The starting design is a nanobody modelled against the alpha subunit of archaeal prefoldin. Its CDR1 loop lies along the target's helices, while CDR2 reaches from those helices onto neighbouring strands.

Target: MEKNKQMLQEKYLEFQTQEQKIKQLQASLQNIDSQILELKSMQDAITDLQKVKDGSEVLMPVTPGMFVKGTITDSKKILVNVGSNVVVDKTIKETLGLLDKQSREVESIRQQFIGEMQKVTDRMQALEMELQSLVSGEE

Starting nanobody: QVQLVESGGGLVQPGRSLRLSCAASGYILVLYDLAWYRQAPGKQRELVASINSLGETYYADSVKGRFTISRDNGKNTVYLQMNSLKPEDTAVYYCNVGRLGYWGQGTQVTVSS

Backbone model:
Amino acid sequence: MEKNKQMLQEKYLEFQTQEQKIKQLQASLQNIDSQILELKSMQDAITDLQKVKDGSEVLMPVTPGMFVKGTITDSKKILVNVGSNVVVDKTIKETLGLLDKQSREVESIRQQFIGEMQKVTDRMQALEMELQSLVSGEE
Amino acid sequence: QVQLVESGGGLVQPGRSLRLSCAASGYILVLYDLAWYRQAPGKQRELVASINSLGETYYADSVKGRFTISRDNGKNTVYLQMNSLKPEDTAVYYCNVGRLGYWGQGTQVTVSS
Repeated sequence: MEKNKQMLQEKYLEFQTQEQKIKQLQASLQNIDSQILELKSMQDAITDLQKVKDGSEVLMPVTPGMFVKGTITDSKKILVNVGSNVVVDKTIKETLGLLDKQSREVESIRQQFIGEMQKVTDRMQALEMELQSLVSGEE
Repeated sequence: QVQLVESGGGLVQPGRSLRLSCAASGYILVLYDLAWYRQAPGKQRELVASINSLGETYYADSVKGRFTISRDNGKNTVYLQMNSLKPEDTAVYYCNVGRLGYWGQGTQVTVSS
């Protein structure tokens, strides 16, 4: 009687732990999916730069809703922020290659999270069956 | 909420090495620029090294050739390998996520004979 009650309490506690874990995994997947969409937008923008020639007129944002006109002086290179307002030059080809590598890495991380969610879901289903069996043991 | 936890600091003799780690939780950092800063007593906080989301690195002149920044996106972690340490490297080292403005609480590195 007392051992059975302790086992039920332990199973309920584990179930609650799995519930918290699945909520954390869901939040992480939403963050990952947002980053995948951002990567696609960046790849499209960089790909479109291949159509731009030196001397092209562009609107350069200054603050939200306000622009100045500028011209592209070098359409073959991209200045990439390396963090903390330091920039380096990269070619369009180099940049697209790095974005593709980054996309594969994010997808790999996404698959890891999906696999972990499946494990948590399977464990929650097993715990539910064990709990039902323990409660219904007199049937 | 993002939490950044630095580790790996300590007291070491000149010429030795330390490896600092900064692990993030609450947010996936793959698309973000990461950096290490340091602050010695009485001095301003200064950039030591940075690594962007594309893997490009930058180093302050005072550490170039001795320190190496790296990232492991699968572990959501940034590292600073600090070789040939000098007394001038003594400082609190901070991890930073660039455009998000998050900072760790810092880890003390002391280089003393």

Nothing here has been assayed: the structures and all effects on binding are computed predictions. Residues are numbered sequentially along each chain, without an antibody numbering scheme. Each variant is compared with the baseline, the best design so far, and all substitutions are in the binder.

## Leu31Arg + Ser50Gly

Leu31 in CDR1 packs against the target's Gln35, Glu38, Leu39 and Gln102, and its backbone hydrogen-bonds to Gln35. Ser50 in CDR2 hydrogen-bonds to the backbone of target Val82. Does Leu31Arg + Ser50Gly raise, lower or preserve binding?

Prediction: It lowers it. The model cannot place this variant confidently. Arginine brings charge to a partly hydrophobic site and glycine removes a hydroxyl, so either could be responsible.

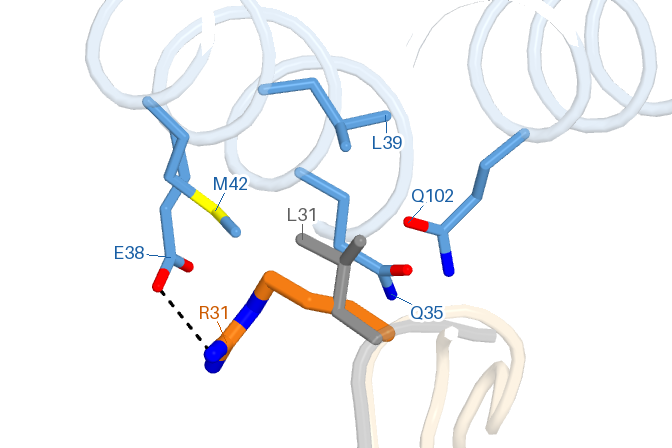
Leu31Arg beside target Gln35, Glu38 and Leu39, with the old side chain gray, the new one orange and target residues blue. Throughout, dashed lines are the polar contacts of just the one model drawn; the discussion ignores those that don't recur across predictions.

## Leu31Ala + Ser50Asp

The same residues change again, Leu31 on the target's helices and Ser50 at its Val82 backbone. What happens to binding if we go with Leu31Ala + Ser50Asp?

Prediction: Binding gets much weaker. Again no reliable pose emerges. Alanine offers little packing surface, and aspartate normally cannot donate a hydrogen bond as serine can, but their effects cannot be separated.

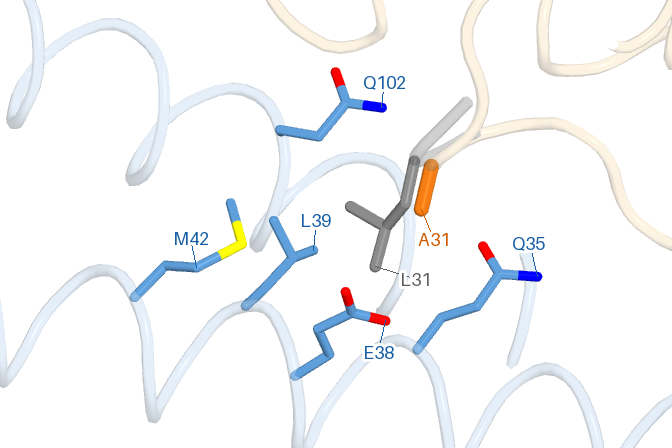
Leu31Ala near target Gln35, Glu38 and Leu39.

## Asn52Leu

Asn52 in CDR2 hydrogen-bonds to the backbone of the target's Asn81. If Asn52Leu were the only difference from the baseline, would binding remain the same?

Prediction: No, it would decrease. The docking is uncertain. Leucine is similar in size but has no polar group, so it probably leaves the target's strand without a partner here.

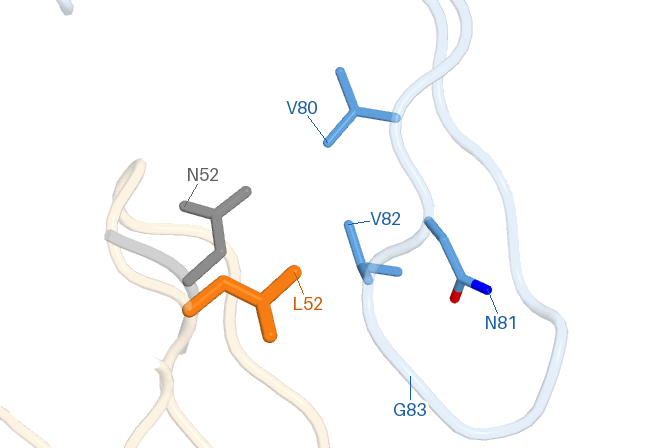
Asn52Leu beside the target's Val80 to Gly83.

## Ser53Pro

Ser53 in CDR2 hydrogen-bonds to target Gln102 through both its backbone and its side chain. What happens to binding when the binder carries Ser53Pro?

Prediction: Binding probably deteriorates. There is no dependable pose to inspect. Proline lacks both the hydroxyl and the backbone NH, and its ring may also distort the loop.

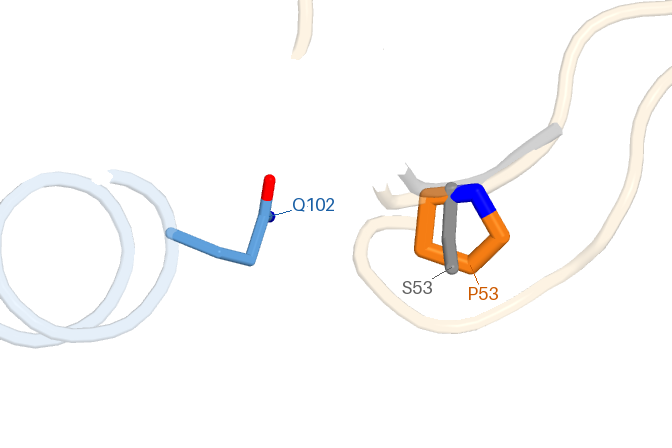
Ser53Pro next to target Gln102.

## Leu54Thr

Leu54 in CDR2 rests on Val80 in a target strand and Leu98 in a target helix. Tighter or looser binding after Leu54Thr?

Prediction: Looser. The model settles on no clear arrangement. Threonine, shorter and more polar, plausibly struggles to bridge these two hydrophobic residues.

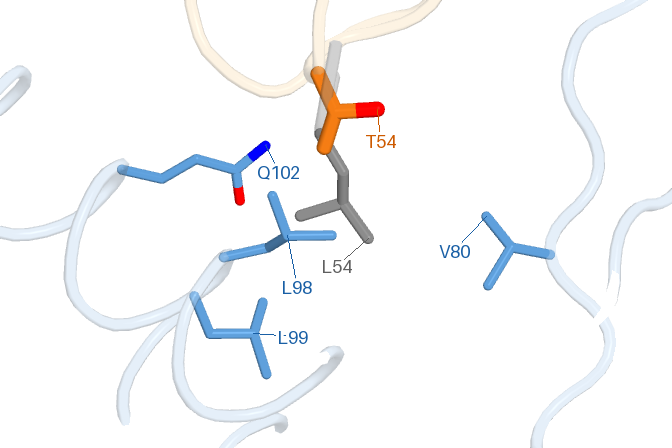
Leu54Thr near target Val80 and Leu98.

## Leu54Ile

Imagine a binder that differs from the baseline only by Leu54Ile, at that same contact with target Val80 and Leu98. How would its affinity compare?

Prediction: Lower affinity than the baseline. This pose is also unresolved. Isoleucine is as hydrophobic as leucine but, like threonine, branches next to the backbone, which suggests that shape matters here.

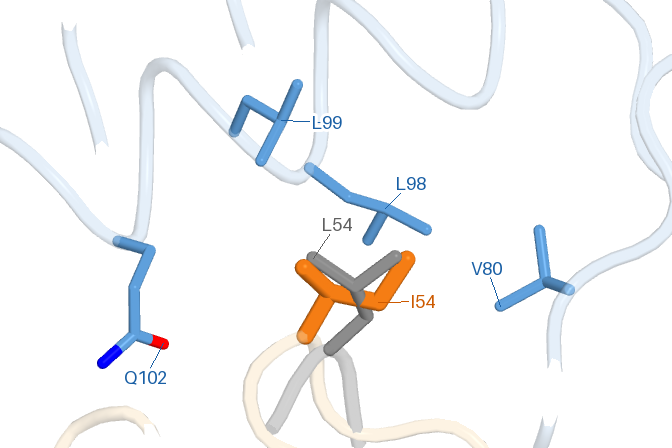
Leu54Ile near target Val80 and Leu98.

## Ser53Phe

Back to Ser53, with its backbone and side-chain hydrogen bonds to target Gln102. Does Ser53Phe raise, lower or preserve binding?

Prediction: It raises it. Phe53 keeps the backbone bond and reaches the target's Met42 and Leu99. Covering this hydrophobic surface apparently outweighs losing the hydroxyl. This variant becomes the baseline.

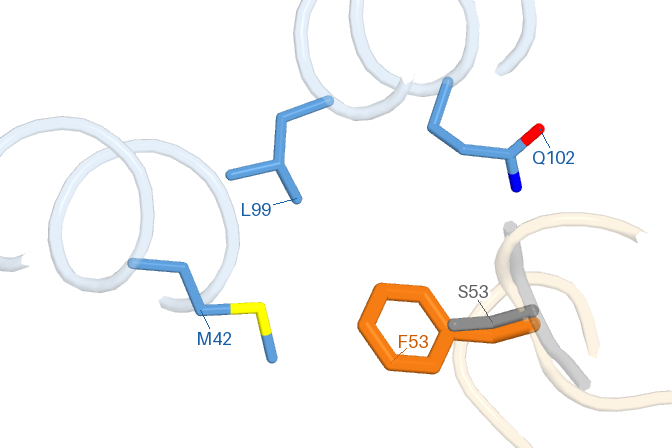
Ser53Phe with target Met42, Leu99 and Gln102.

## Glu56Asp

In the new baseline, Glu56 of CDR2 packs against target Val82 and Lys90 and forms a salt bridge with that lysine. What happens to binding if we go with Glu56Asp?

Prediction: It improves. Asp56 keeps the salt bridge and touches Val82 and Val88, while the binder's Leu54 gains contact with Lys90. The shorter acid may hold the charge pair with less flexibility and leave room for its neighbour. Asp56 joins Phe53 in the baseline.

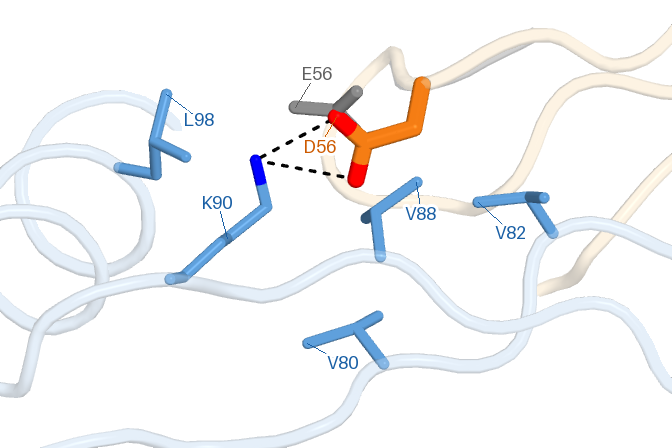
Glu56Asp among target Val82, Val88 and Lys90.

## Val30Gln + Asp56Phe

Val30 in CDR1 touches target Val106. Asp56 sits against target Val82 and Val88 and pairs with Lys90. With Val30Gln + Asp56Phe, would binding remain the same?

Prediction: No, it would decrease sharply. Gln30 still touches Val106 and adds hydrogen bonds to the target's Gln102 and Glu105. Phe56 packs against Val82, Lys90 and Leu98, but the salt bridge is gone. The binder's Leu54 also loses Val80 and Lys90, and its Tyr58 loses Val82. Disruption around CDR2 is a plausible cause, though this pair alone cannot apportion the cost.

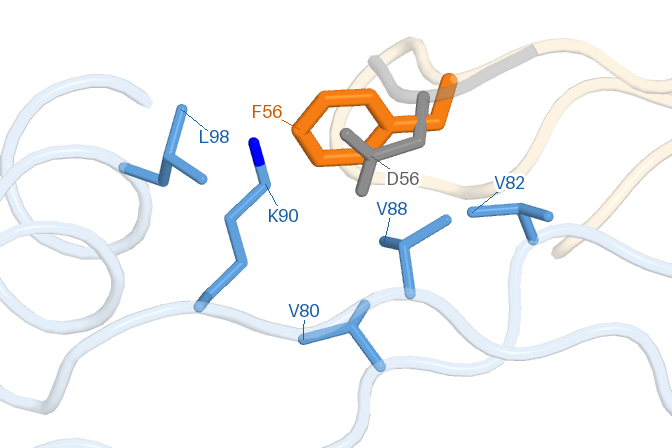
Asp56Phe among target Val82, Lys90 and Leu98.

## Tyr27Val + Phe53Leu

Tyr27 in CDR1 packs against and hydrogen-bonds to the target's Asn31. In this baseline, Phe53 contacts target Met42 and bonds to Gln102 through its backbone. What happens to binding when the binder carries Tyr27Val + Phe53Leu?

Prediction: Binding probably stays level. Val27 only grazes Asn31, while Leu53 retains both interactions. Unless opposing effects cancel, the tyrosine contributes little and leucine can stand in for phenylalanine. The baseline is unchanged.

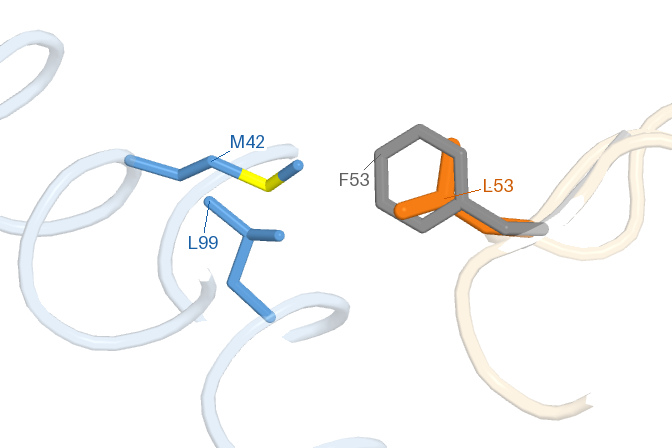
Phe53Leu near target Met42 and Leu99.

## Tyr58Trp

Tyr58 in CDR2 lies across the target's Val82, Ser84 and Val86. Tighter or looser binding after Tyr58Trp?

Prediction: Neither, really. Trp58 covers the same residues, so the larger ring seems to find nothing extra. Tyrosine stays.

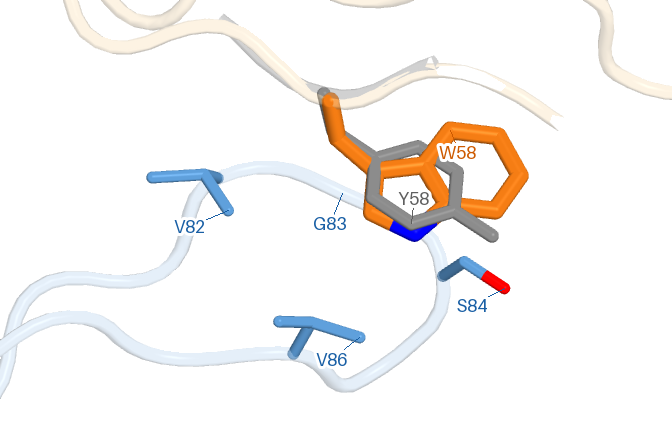
Tyr58Trp over target Val82, Ser84 and Val86.

## Asp56Phe

Imagine Asp56Phe alone, replacing the acid that touches target Val82 and Val88 and pairs with Lys90. How would affinity compare?

Prediction: Lower affinity than the baseline. The ring reaches Val80, Val82, Lys90 and Leu98, yet the salt bridge disappears and the binder's Leu54 and Tyr58 lose the same contacts as before. Phenylalanine seems to compete with its neighbours for surface. The drop is smaller than with Val30Gln included, suggesting that glutamine adds a cost despite its hydrogen bonds.

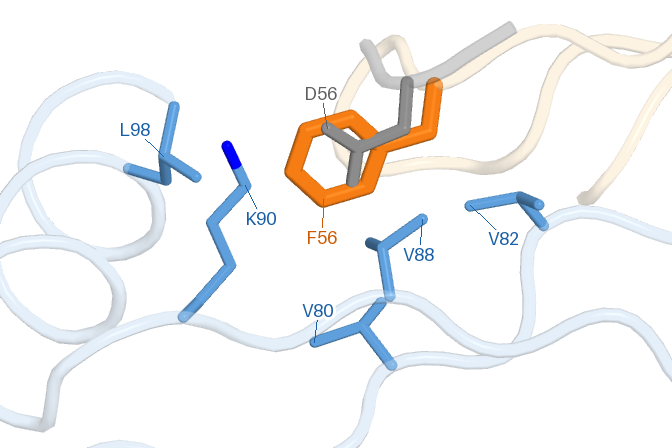
Asp56Phe with target Val80, Val82, Lys90 and Leu98.

## Leu31Phe

Leu31 now packs against target Gln35, Glu38 and Leu39, with a backbone hydrogen bond to Gln35. Does Leu31Phe raise, lower or preserve binding?

Prediction: It lowers it. Phe31 still touches Gln35 and Leu39 but loses Glu38 and the hydrogen bond. A broad, rigid ring probably fits this helix face less well than a compact aliphatic side chain.

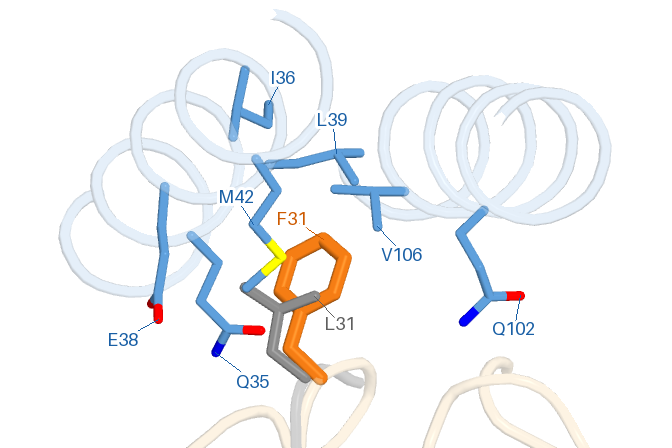
Leu31Phe against target Gln35, Glu38 and Leu39.

## Phe53Thr

Phe53 provides packing against target Met42 and a backbone bond to Gln102. What happens to binding if we go with Phe53Thr?

Prediction: Binding gets weaker. Thr53 keeps the bond but no longer reaches Met42. Together with the serine and leucine results, this points to hydrophobic reach as the useful property here.

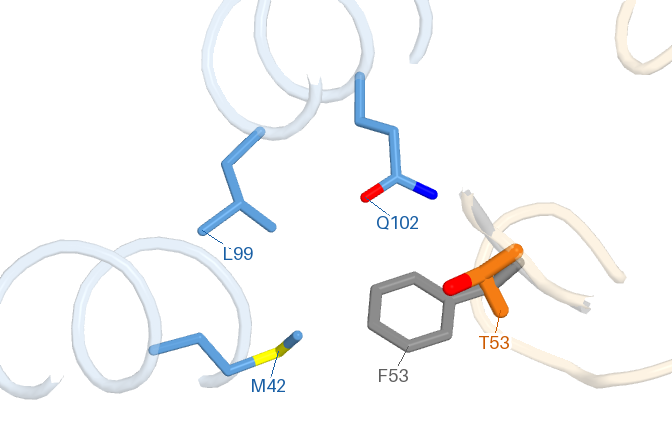
Phe53Thr near target Met42, Leu99 and Gln102.

## Tyr27Trp

Tyr27 meets the target's Asn31 through packing and a hydrogen bond. If Tyr27Trp were the only difference from the baseline, would binding remain the same?

Prediction: Yes, it would remain about the same. Trp27 packs against Asn31 without the hydrogen bond, so that bond appears dispensable. The substitution is not carried forward.

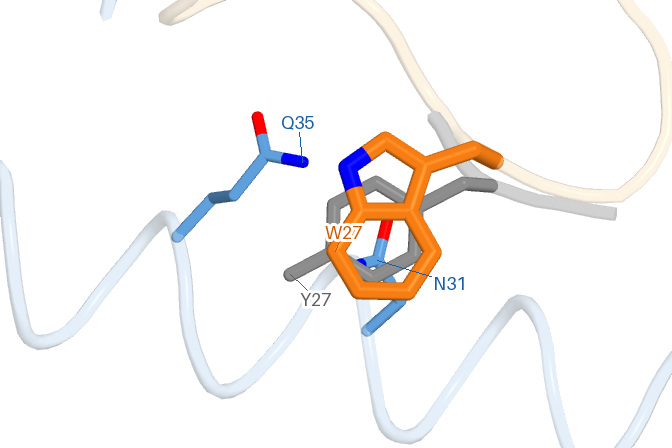
Tyr27Trp beside target Asn31 and Gln35.

## Asp56Trp

Asp56 still contacts target Val82 and Val88 and pairs with Lys90. What happens to binding when the binder carries Asp56Trp?

Prediction: Binding probably deteriorates. Trp56 touches Val80, Val82, Lys90 and Leu98, and the binder's Val30 gains a backbone bond to target Gln102. But the salt bridge is lost, as are Leu54's contacts with Val80 and Lys90. As with phenylalanine, added bulk apparently cannot make up for these losses.

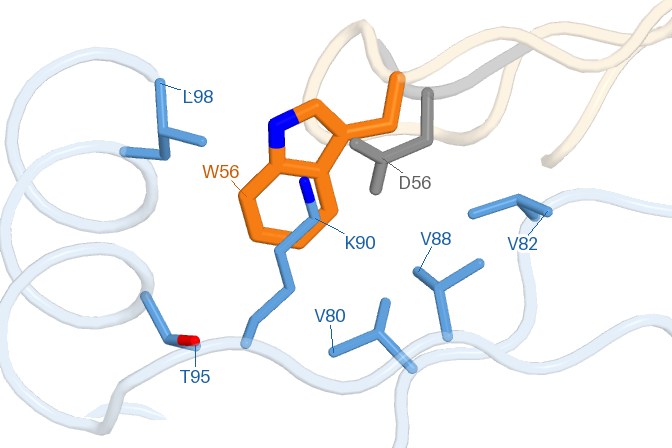
Asp56Trp among target Val80, Val82, Lys90 and Leu98.

## Tyr27Asn + Leu31Ile

In CDR1, Tyr27 packs against and hydrogen-bonds to target Asn31. Leu31 touches target Gln35, Glu38 and Leu39, with a backbone bond to Gln35. Tighter or looser binding after Tyr27Asn + Leu31Ile?

Prediction: Tighter. Asn27 and Ile31 keep the packing partners, though both hydrogen bonds go, and the binder's Ile28 shifts from target Phe113 to Ile109. The loop may sit more comfortably, but the contacts do not clearly explain the gain, and neither substitution can be credited alone. Both enter the baseline.

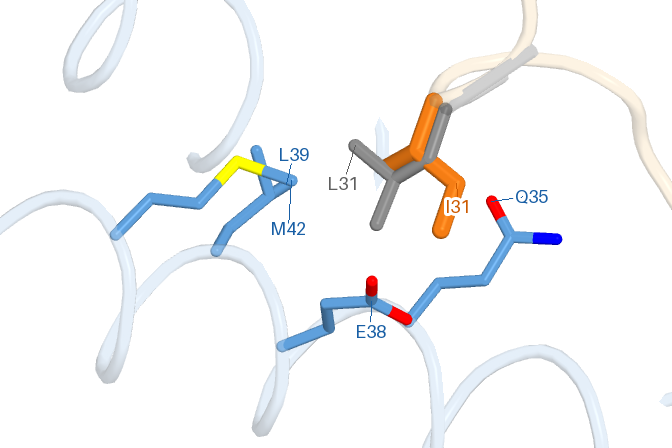
Leu31Ile against target Gln35, Glu38 and Leu39.

## What the target wants

The best design carries Tyr27Asn + Leu31Ile + Ser53Phe + Glu56Asp. It is predicted to bind far better than the start, with a confidently modelled interface.

Final nanobody: QVQLVESGGGLVQPGRSLRLSCAASGNILVIYDLAWYRQAPGKQRELVASINFLGDTYYADSVKGRFTISRDNGKNTVYLQMNSLKPEDTAVYYCNVGRLGYWGQGTQVTVSS

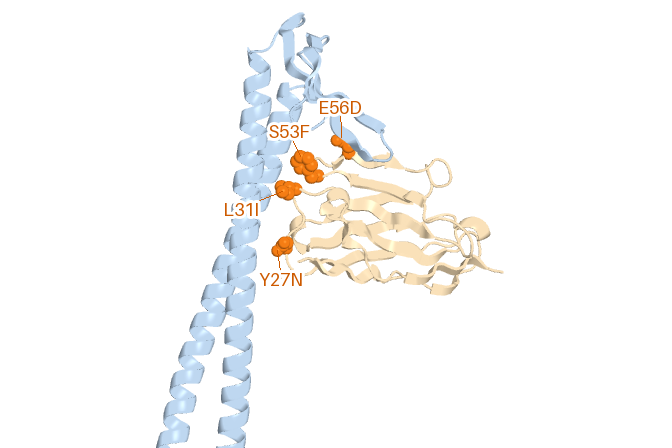
The final complex, with the target pale blue, the binder pale orange and side chains that differ from the start as orange spheres.

Along the helices, the predictions favor a sizeable hydrophobic residue at binder position 53 to reach target Met42 and Leu99: phenylalanine, or possibly leucine. Position 31 suits isoleucine or leucine against target Gln35, Glu38 and Leu39, and position 30 is better left as valine than made glutamine. Position 27 appears permissive. The binder's Ile28, Leu47 and Asn73 also make contact but remain untested.

Along the strands, the predictions favor keeping the binder's Asn52 as a hydrogen-bond partner for the target backbone, and probably Ser50, although it is never varied alone. They favor leucine at 54 against target Val80 and Leu98, a short acid at 56 facing Lys90, and tyrosine or tryptophan at 58 over Val82 and Val86. They argue against phenylalanine at 31, leucine at 52, proline or small polar residues at 53, branching next to the backbone at 54, and large aromatics at 56, where extra contacts come at the expense of the salt bridge and neighbouring packing.